User: What surface does this nanobody cover on the HTH-type transcriptional regulator yhjB, from Alphaproteobacteria?

Target: MLDQVVESWHHPVELHPVMPKPVAGLTVSQERVALLTERQKDVMRMLADGLINKQIAHRLDISVATVKTHIAAAVRRMRAKNRIHAVAMLIRAEGGC

Starting nanobody: QVQLVESGGGLVQPGGSLRLSCAASGFTSDSDLMTWVRQAPGKGPEWIAVILGGVPRNRTDSTKGRFTISRDNAKNTLYLQMTSLKPEDTALYYCAKTNLLDPPKEYRGPGTQVTVSS

Predicted starting complex, target first:
């Protein structure tokens, strides 16, 4: 009936739409992205932009192996099911719709 | 074999509108990340917008609010609705598909030219 806080994606209304904590109205996706380090956010944003590992590595001046490590750590830290789910959460958290 | 073919480009006056289409063949998945990229003469590629699972993400401030990415899964087609076109939007526009599994692979089309000029 009251379905105002949560949009889509099987996220539980854990803690519910009106959070009394300092960030009222944060979606589950926004909370999960907030767990990432700044480097992890940078890498995940590039992945969400459609860059492949080699392009990300080139932009950050690091190895492809290191890029893969950052992605894996980000996926785990977000508690995402897989990298597709992690990218979808990032897009929702940072999307303009 | 995956193929992407863009259409809908052309010559348009400033302030005009165009809708670009990207027909995909070979396979379709809502789990694939679809992207519109543009490249103007003498410049590097610019990632304009992406869509995954029906959720769009605009990446370029100068096109924000003017360009809208969308996807019709039944037709296996990606769209870019462009409005309020400016001369600086002149570029080759192409779509790309990135498989986010491991390792990710990118597929892209040959592009469609958009020219905004009086």
């Amino acid at each position: 009936m009251l379905d105002q806080v949560v949009e889509s994606w099987h996220h539980p209304v854990e803690l519910h739409p009106v959070m009394p904590k300092p960030v009222a109205g944060l979606t589950v996706s926004q909370e999960r992205v907030a767990l990432l380090t700044e480097r992890q956010k940078d890498v995940m944003r590039m992945l969400a932009d459609g860059l492949i590992n080699k392009q990300i590595a080139h932009r950050l001046d690091i190895s492809v192996a290191t890029v893969k490590t950052h992605i894996a750590a980000a996926v785990r830290r977000m508690r995402a099911k897989n990298r597709i789910h992690a990218v979808a959460m990032l897009i929702r958290a940072e999307g303009g719709c | 074999q995956v193929q992407l073919v863009e259409s809908g480009g052309g010559l348009v006056q400033p302030g005009g509108s165009l809708r670009l289409s990207c027909a995909a063949s070979g396979f379709t998945s809502d789990s694939d990340l679809m992207t519109w990229v543009r490249q103007a003469p003498g410049k590097g590629p610019e990632w304009i917008a992406v869509i995954l699972g029906g959720v769009p993400r605009n990446r370029t401030d100068s096109t924000k609010g003017r360009f809208t990415i969308s996807r019709d899964n039944a037709k296996n087609t990606l769209y870019l609705q462009m409005t309020s076109l400016k001369p600086e939007d002149t570029a080759l526009y192409y779509c790309a598909k990135t498989n986010l599994l491991d390792p990710p692979k990118e597929y892209r089309g040959p592009g469609t030219q958009v020219t905004v000029s009086s």

Reply: It covers a hydrophobic helical patch (L47, A48, I84, V87, A88, I91) and the neighbouring G50 to I52 loop, with the target's charged R45, D49 and E94 alongside. Numbering is sequential along each chain. All structures and outcomes here come from computation, not measurement. Each mutant is compared with the reference, the best design so far.

User: What does E to L at position 106 do?

Reply: It is predicted to impair binding. E106 in CDR3 grazes the target's G50, I52 and Q55, while the mutant has no reliable placement. This edge may prefer a polar side chain.

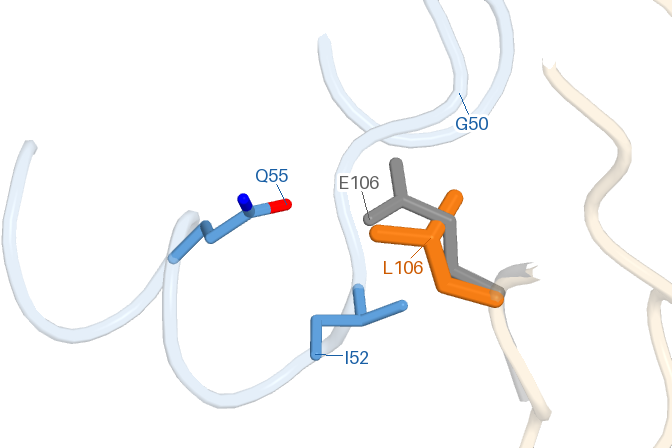
E to L at position 106, with the old side chain gray, the new one orange, and target G50, I52 and Q55 blue. In every panel, a dashed line is a polar contact in that particular model; the description keeps to bonds found in a majority of the models.

User: And R to A at position 59?

Reply: This substitution is predicted to impair binding. The binder's R59, in CDR2, lies against target D49 and forms a salt bridge with it. Alanine cannot pair with that charge, which may be why no clear binding mode emerges.

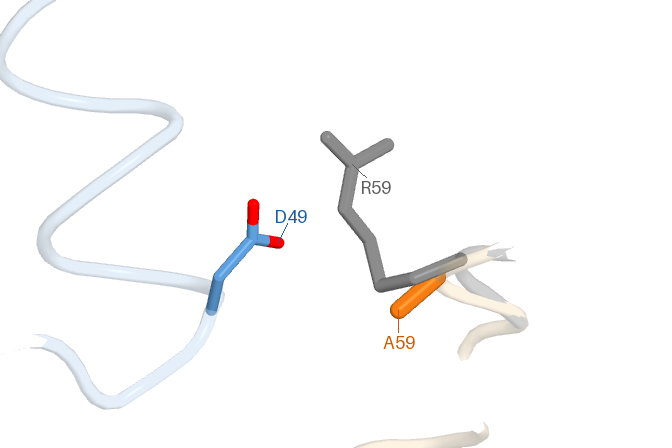
R to A at position 59, overlaid on the reference pose beside target D49.

User: What about L to E at position 101?

Reply: Binding is predicted to suffer. L101 in CDR3 rests on target I84, and the mutant's placement is uncertain. A carboxylate is probably a poor partner for that hydrocarbon surface.

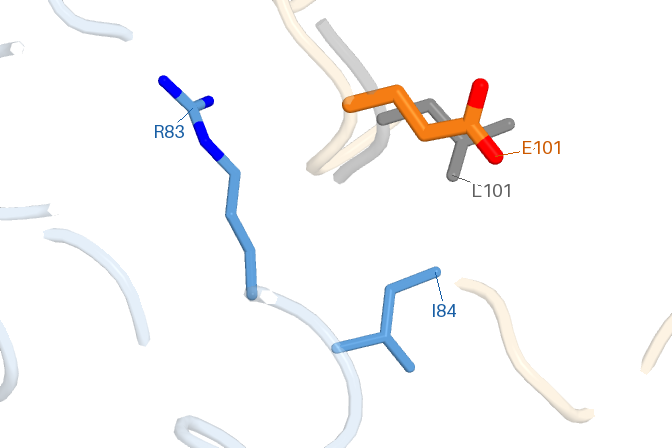
L to E at position 101, near target R83 and I84.

User: How does P to Q at position 104 fare?

Reply: Predicted binding is about unchanged, so the reference stays. P104 in CDR3 sits against target I52 and N53, whereas glutamine only brushes those two and K68. The binder's P103 gains contact with target L47 and a backbone hydrogen bond to N53, perhaps compensating.

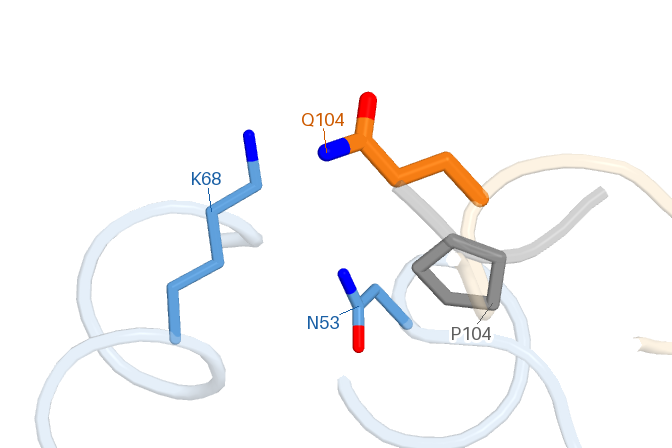
P to Q at position 104 near target N53 and K68, with the old binder overlaid on the new pose.

User: And R to I at position 57?

Reply: The prediction is impaired binding. R57 in CDR2 touches target I91 and forms salt bridges with D49 and E94, though it also lies near the positive R45. Isoleucine removes both attraction and repulsion, and the mutant finds no dependable pose.

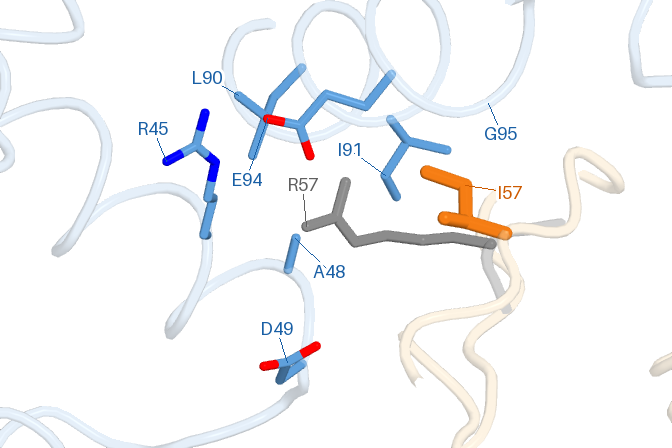
R to I at position 57, among target R45, D49, I91 and E94.

User: What happens with T to V at position 35?

Reply: Valine is predicted to impair binding. T35 in CDR1 lightly touches target D49 and G50, and the mutant's contacts are uncertain. The two side chains are similar in size, so the hydroxyl may matter, although no specific contact shows why.

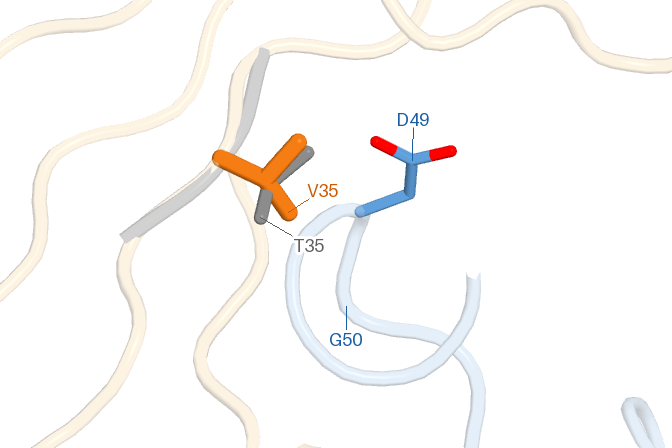
T to V at position 35, overlaid on the reference pose beside target D49 and G50.

User: And L to I at position 52?

Reply: It is predicted to impair binding. L52 in CDR2 nestles against target V87, A88 and I91, but the mutant cannot be placed with confidence. Isoleucine branches closer to the backbone, suggesting that shape matters as well as hydrophobicity.

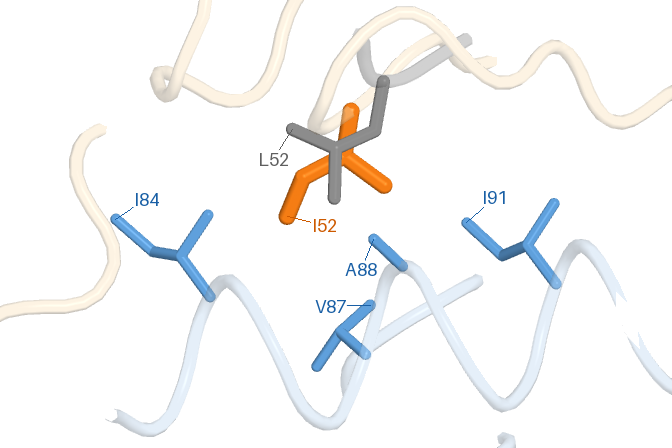
L to I at position 52, facing target I84, V87, A88 and I91.

User: What does S to L at position 31 do?

Reply: Weaker binding is predicted. S31 in CDR1 already meets target I84, and with leucine the pose is unresolved. There may be too little room for a larger side chain.

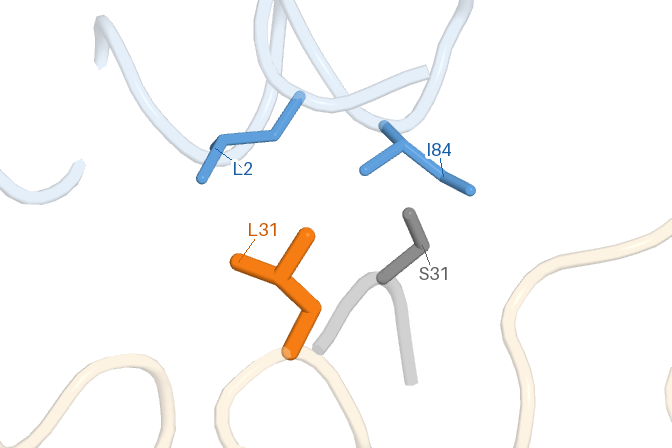
S to L at position 31, near target L2 and I84.

User: How about L to D at position 100?

Reply: Aspartate is predicted to impair binding. L100 in CDR3 fits against target L47, I84 and V87. The mutant lacks a convincing pose, plausibly because burying a charge among those residues is costly.

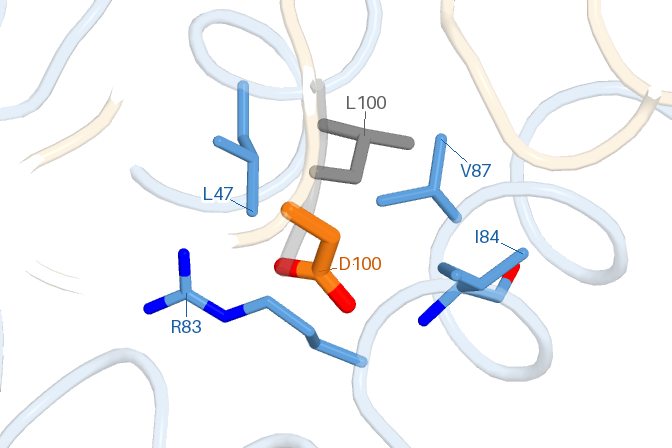
L to D at position 100, overlaid on the reference pose with target L47, R83, I84 and V87.

User: And G to D at position 53?

Reply: This mutant is predicted to bind less well. G53 in CDR2 has no consistent target contact and the mutant has no settled placement, so contacts do not explain the result. The loop may need glycine's small size or flexibility.

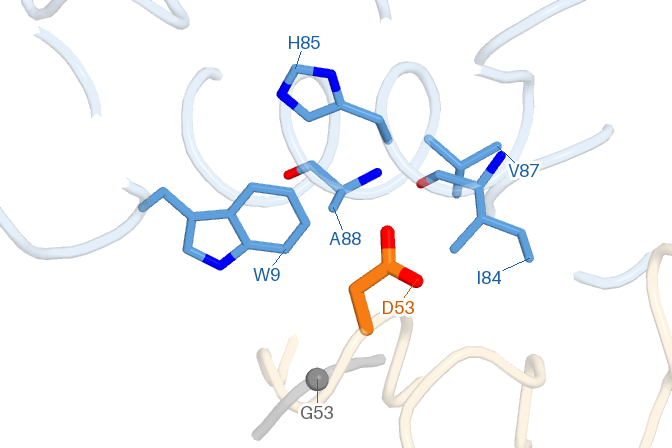
G to D at position 53, overlaid on the reference pose near target W9, I84, H85 and A88.

User: What about L to V at position 52?

Reply: The substitution is predicted to impair binding. Leucine reaches target V87, A88 and I91, while the valine mutant's contacts are undefined. Valine is shorter and shares isoleucine's early branch, so it probably fits this helix less well.

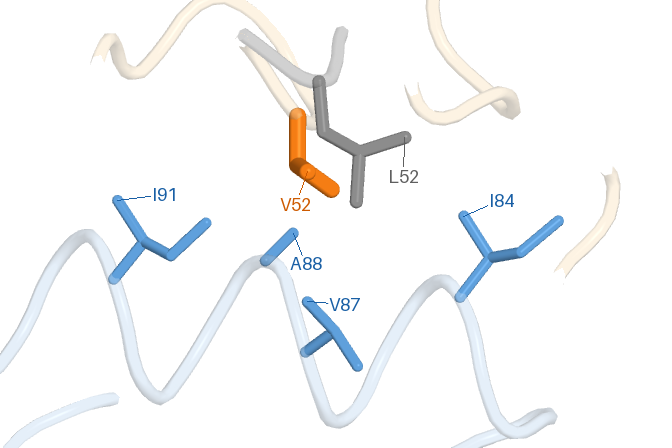
L to V at position 52, facing target I84, V87, A88 and I91.

User: And R to S at position 57?

Reply: It is predicted to improve binding greatly, and this mutant becomes the reference. Serine keeps the contact with target I91, giving up the salt bridges to D49 and E94 but also the like charge near R45. The binder's R59 gains a hydrogen bond to the backbone of target R45. Isoleucine removes the charge too, so relief of repulsion cannot be the whole explanation; serine's small size or polarity probably matters.

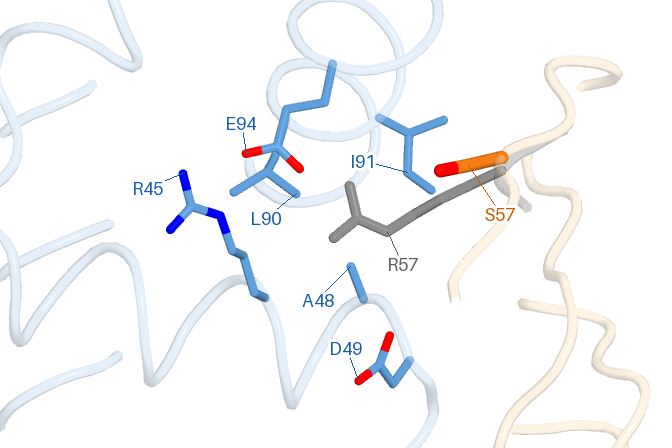
R to S at position 57, among target R45, D49, I91 and E94.

User: How does L to F at position 33 fare?

Reply: Phenylalanine is predicted to impair binding severely. L33 in CDR1 presses on target A48, and the mutant has no trustworthy pose. The ring may be too bulky for so close an approach.

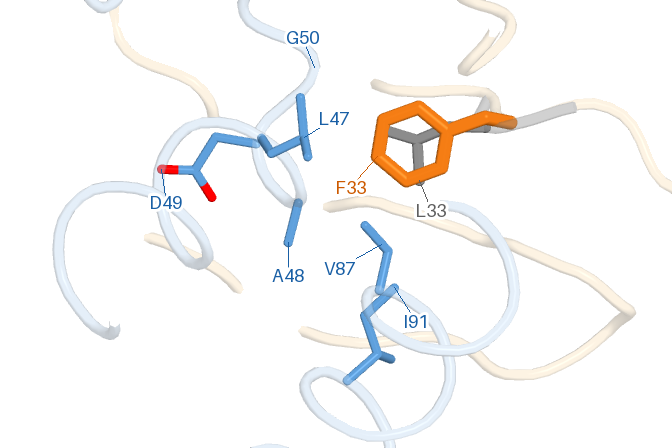
L to F at position 33, near target L47, A48, D49 and G50.

User: What about P to D at position 104?

Reply: A large improvement in binding is predicted, making this the reference, with S57 retained. In place of proline's packing against target I52 and N53, aspartate hydrogen-bonds to N53 and forms a salt bridge with K68. Neutral glutamine brings no gain in the starting design, which points to the charge. Elsewhere, framework W47 gains contacts with target G50 and Q55, and binder P103 with target L47, while binder V55 loses target I91.

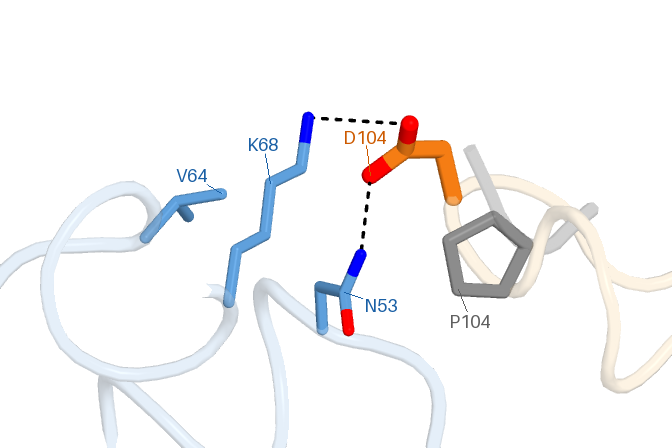
P to D at position 104 near target N53, V64 and K68, with the old binder overlaid on the new pose.

User: And D to L at position 104?

Reply: Leucine is predicted to impair binding sharply. The bonds to target N53 and K68 give way to a glancing contact with I52. Binder W47 also loses target G50 and Q55, and binder R59 loses its packing against D49. This supports the inference that the charge pair helps anchor CDR3.

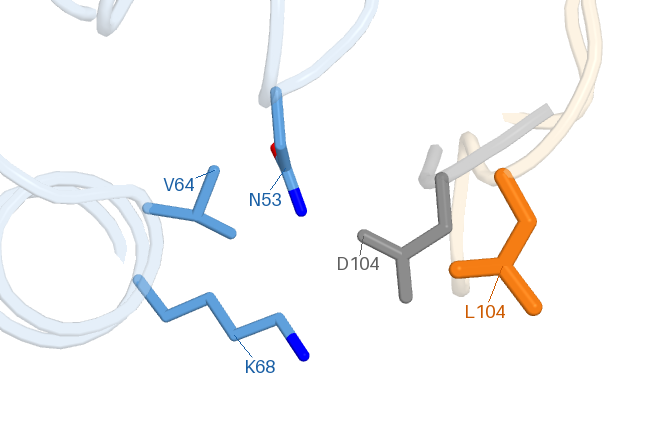
D to L at position 104, near target N53, V64 and K68.

User: What does L to I at position 33 do?

Reply: Predicted binding is greatly impaired. Isoleucine keeps target A48 and adds G50, while binder W47 loses G50 and binder L100 gains a backbone hydrogen bond to target R83. These shifts do not readily explain so large a drop.

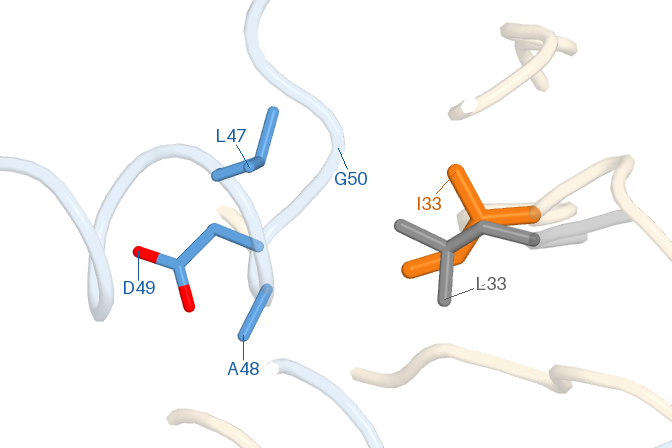
L to I at position 33, near target L47, A48, D49 and G50.

User: And E to Q at position 106?

Reply: It is predicted to leave binding much the same, so the reference keeps glutamate. Both side chains lie against target I52. Glutamine adds a hydrogen bond to the backbone of target G50, while binder W47 loses its contact there. Together with the leucine mutant, this suggests that polarity matters more than charge.

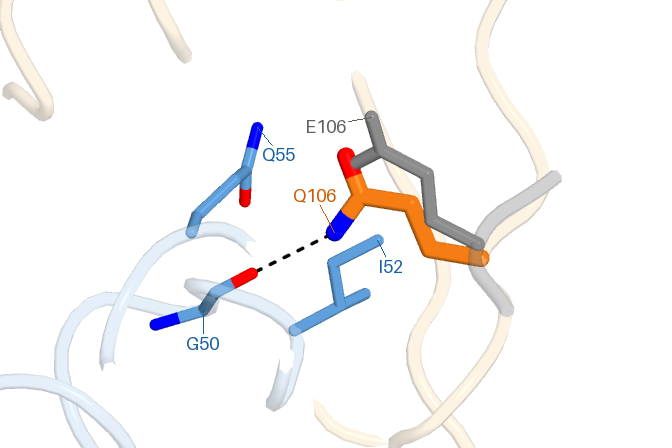
E to Q at position 106, near target G50, I52 and Q55.

User: Which design comes out best?

Reply: The one combining R to S at position 57 with P to D at position 104. It is predicted to bind far better than the start, with moderate confidence in the modelled interface.

Final nanobody: QVQLVESGGGLVQPGGSLRLSCAASGFTSDSDLMTWVRQAPGKGPEWIAVILGGVPSNRTDSTKGRFTISRDNAKNTLYLQMTSLKPEDTALYYCAKTNLLDPDKEYRGPGTQVTVSS

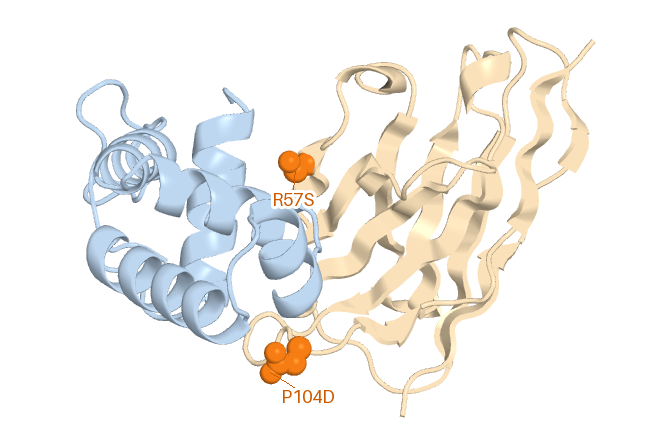
The final complex, with the target pale blue, the binder pale orange, and binder S57 and D104 as orange spheres.

User: What does this target want from a binder?

Reply: The predictions favor leucines over its hydrophobic patch: binder L33 on target A48, L52 on I84, V87, A88 and I91, L100 on L47, I84 and V87, and L101 on I84. Framework W47 covers the target's loop around G50 and L51, though no mutant tests it.

Around that core, they favor matched charges, with binder R59 pairing with target D49 and E94, and binder D104 with target K68. On the binder, position 57 does best with a small polar serine, and position 106 accepts glutamate or glutamine.

They disfavor acidic side chains at binder positions 53, 100 and 101, early-branching hydrophobic ones at 33, 35, 52 and 57, extra bulk at 31 and 33, leucine at 104 or 106, and removal of the arginine at 59.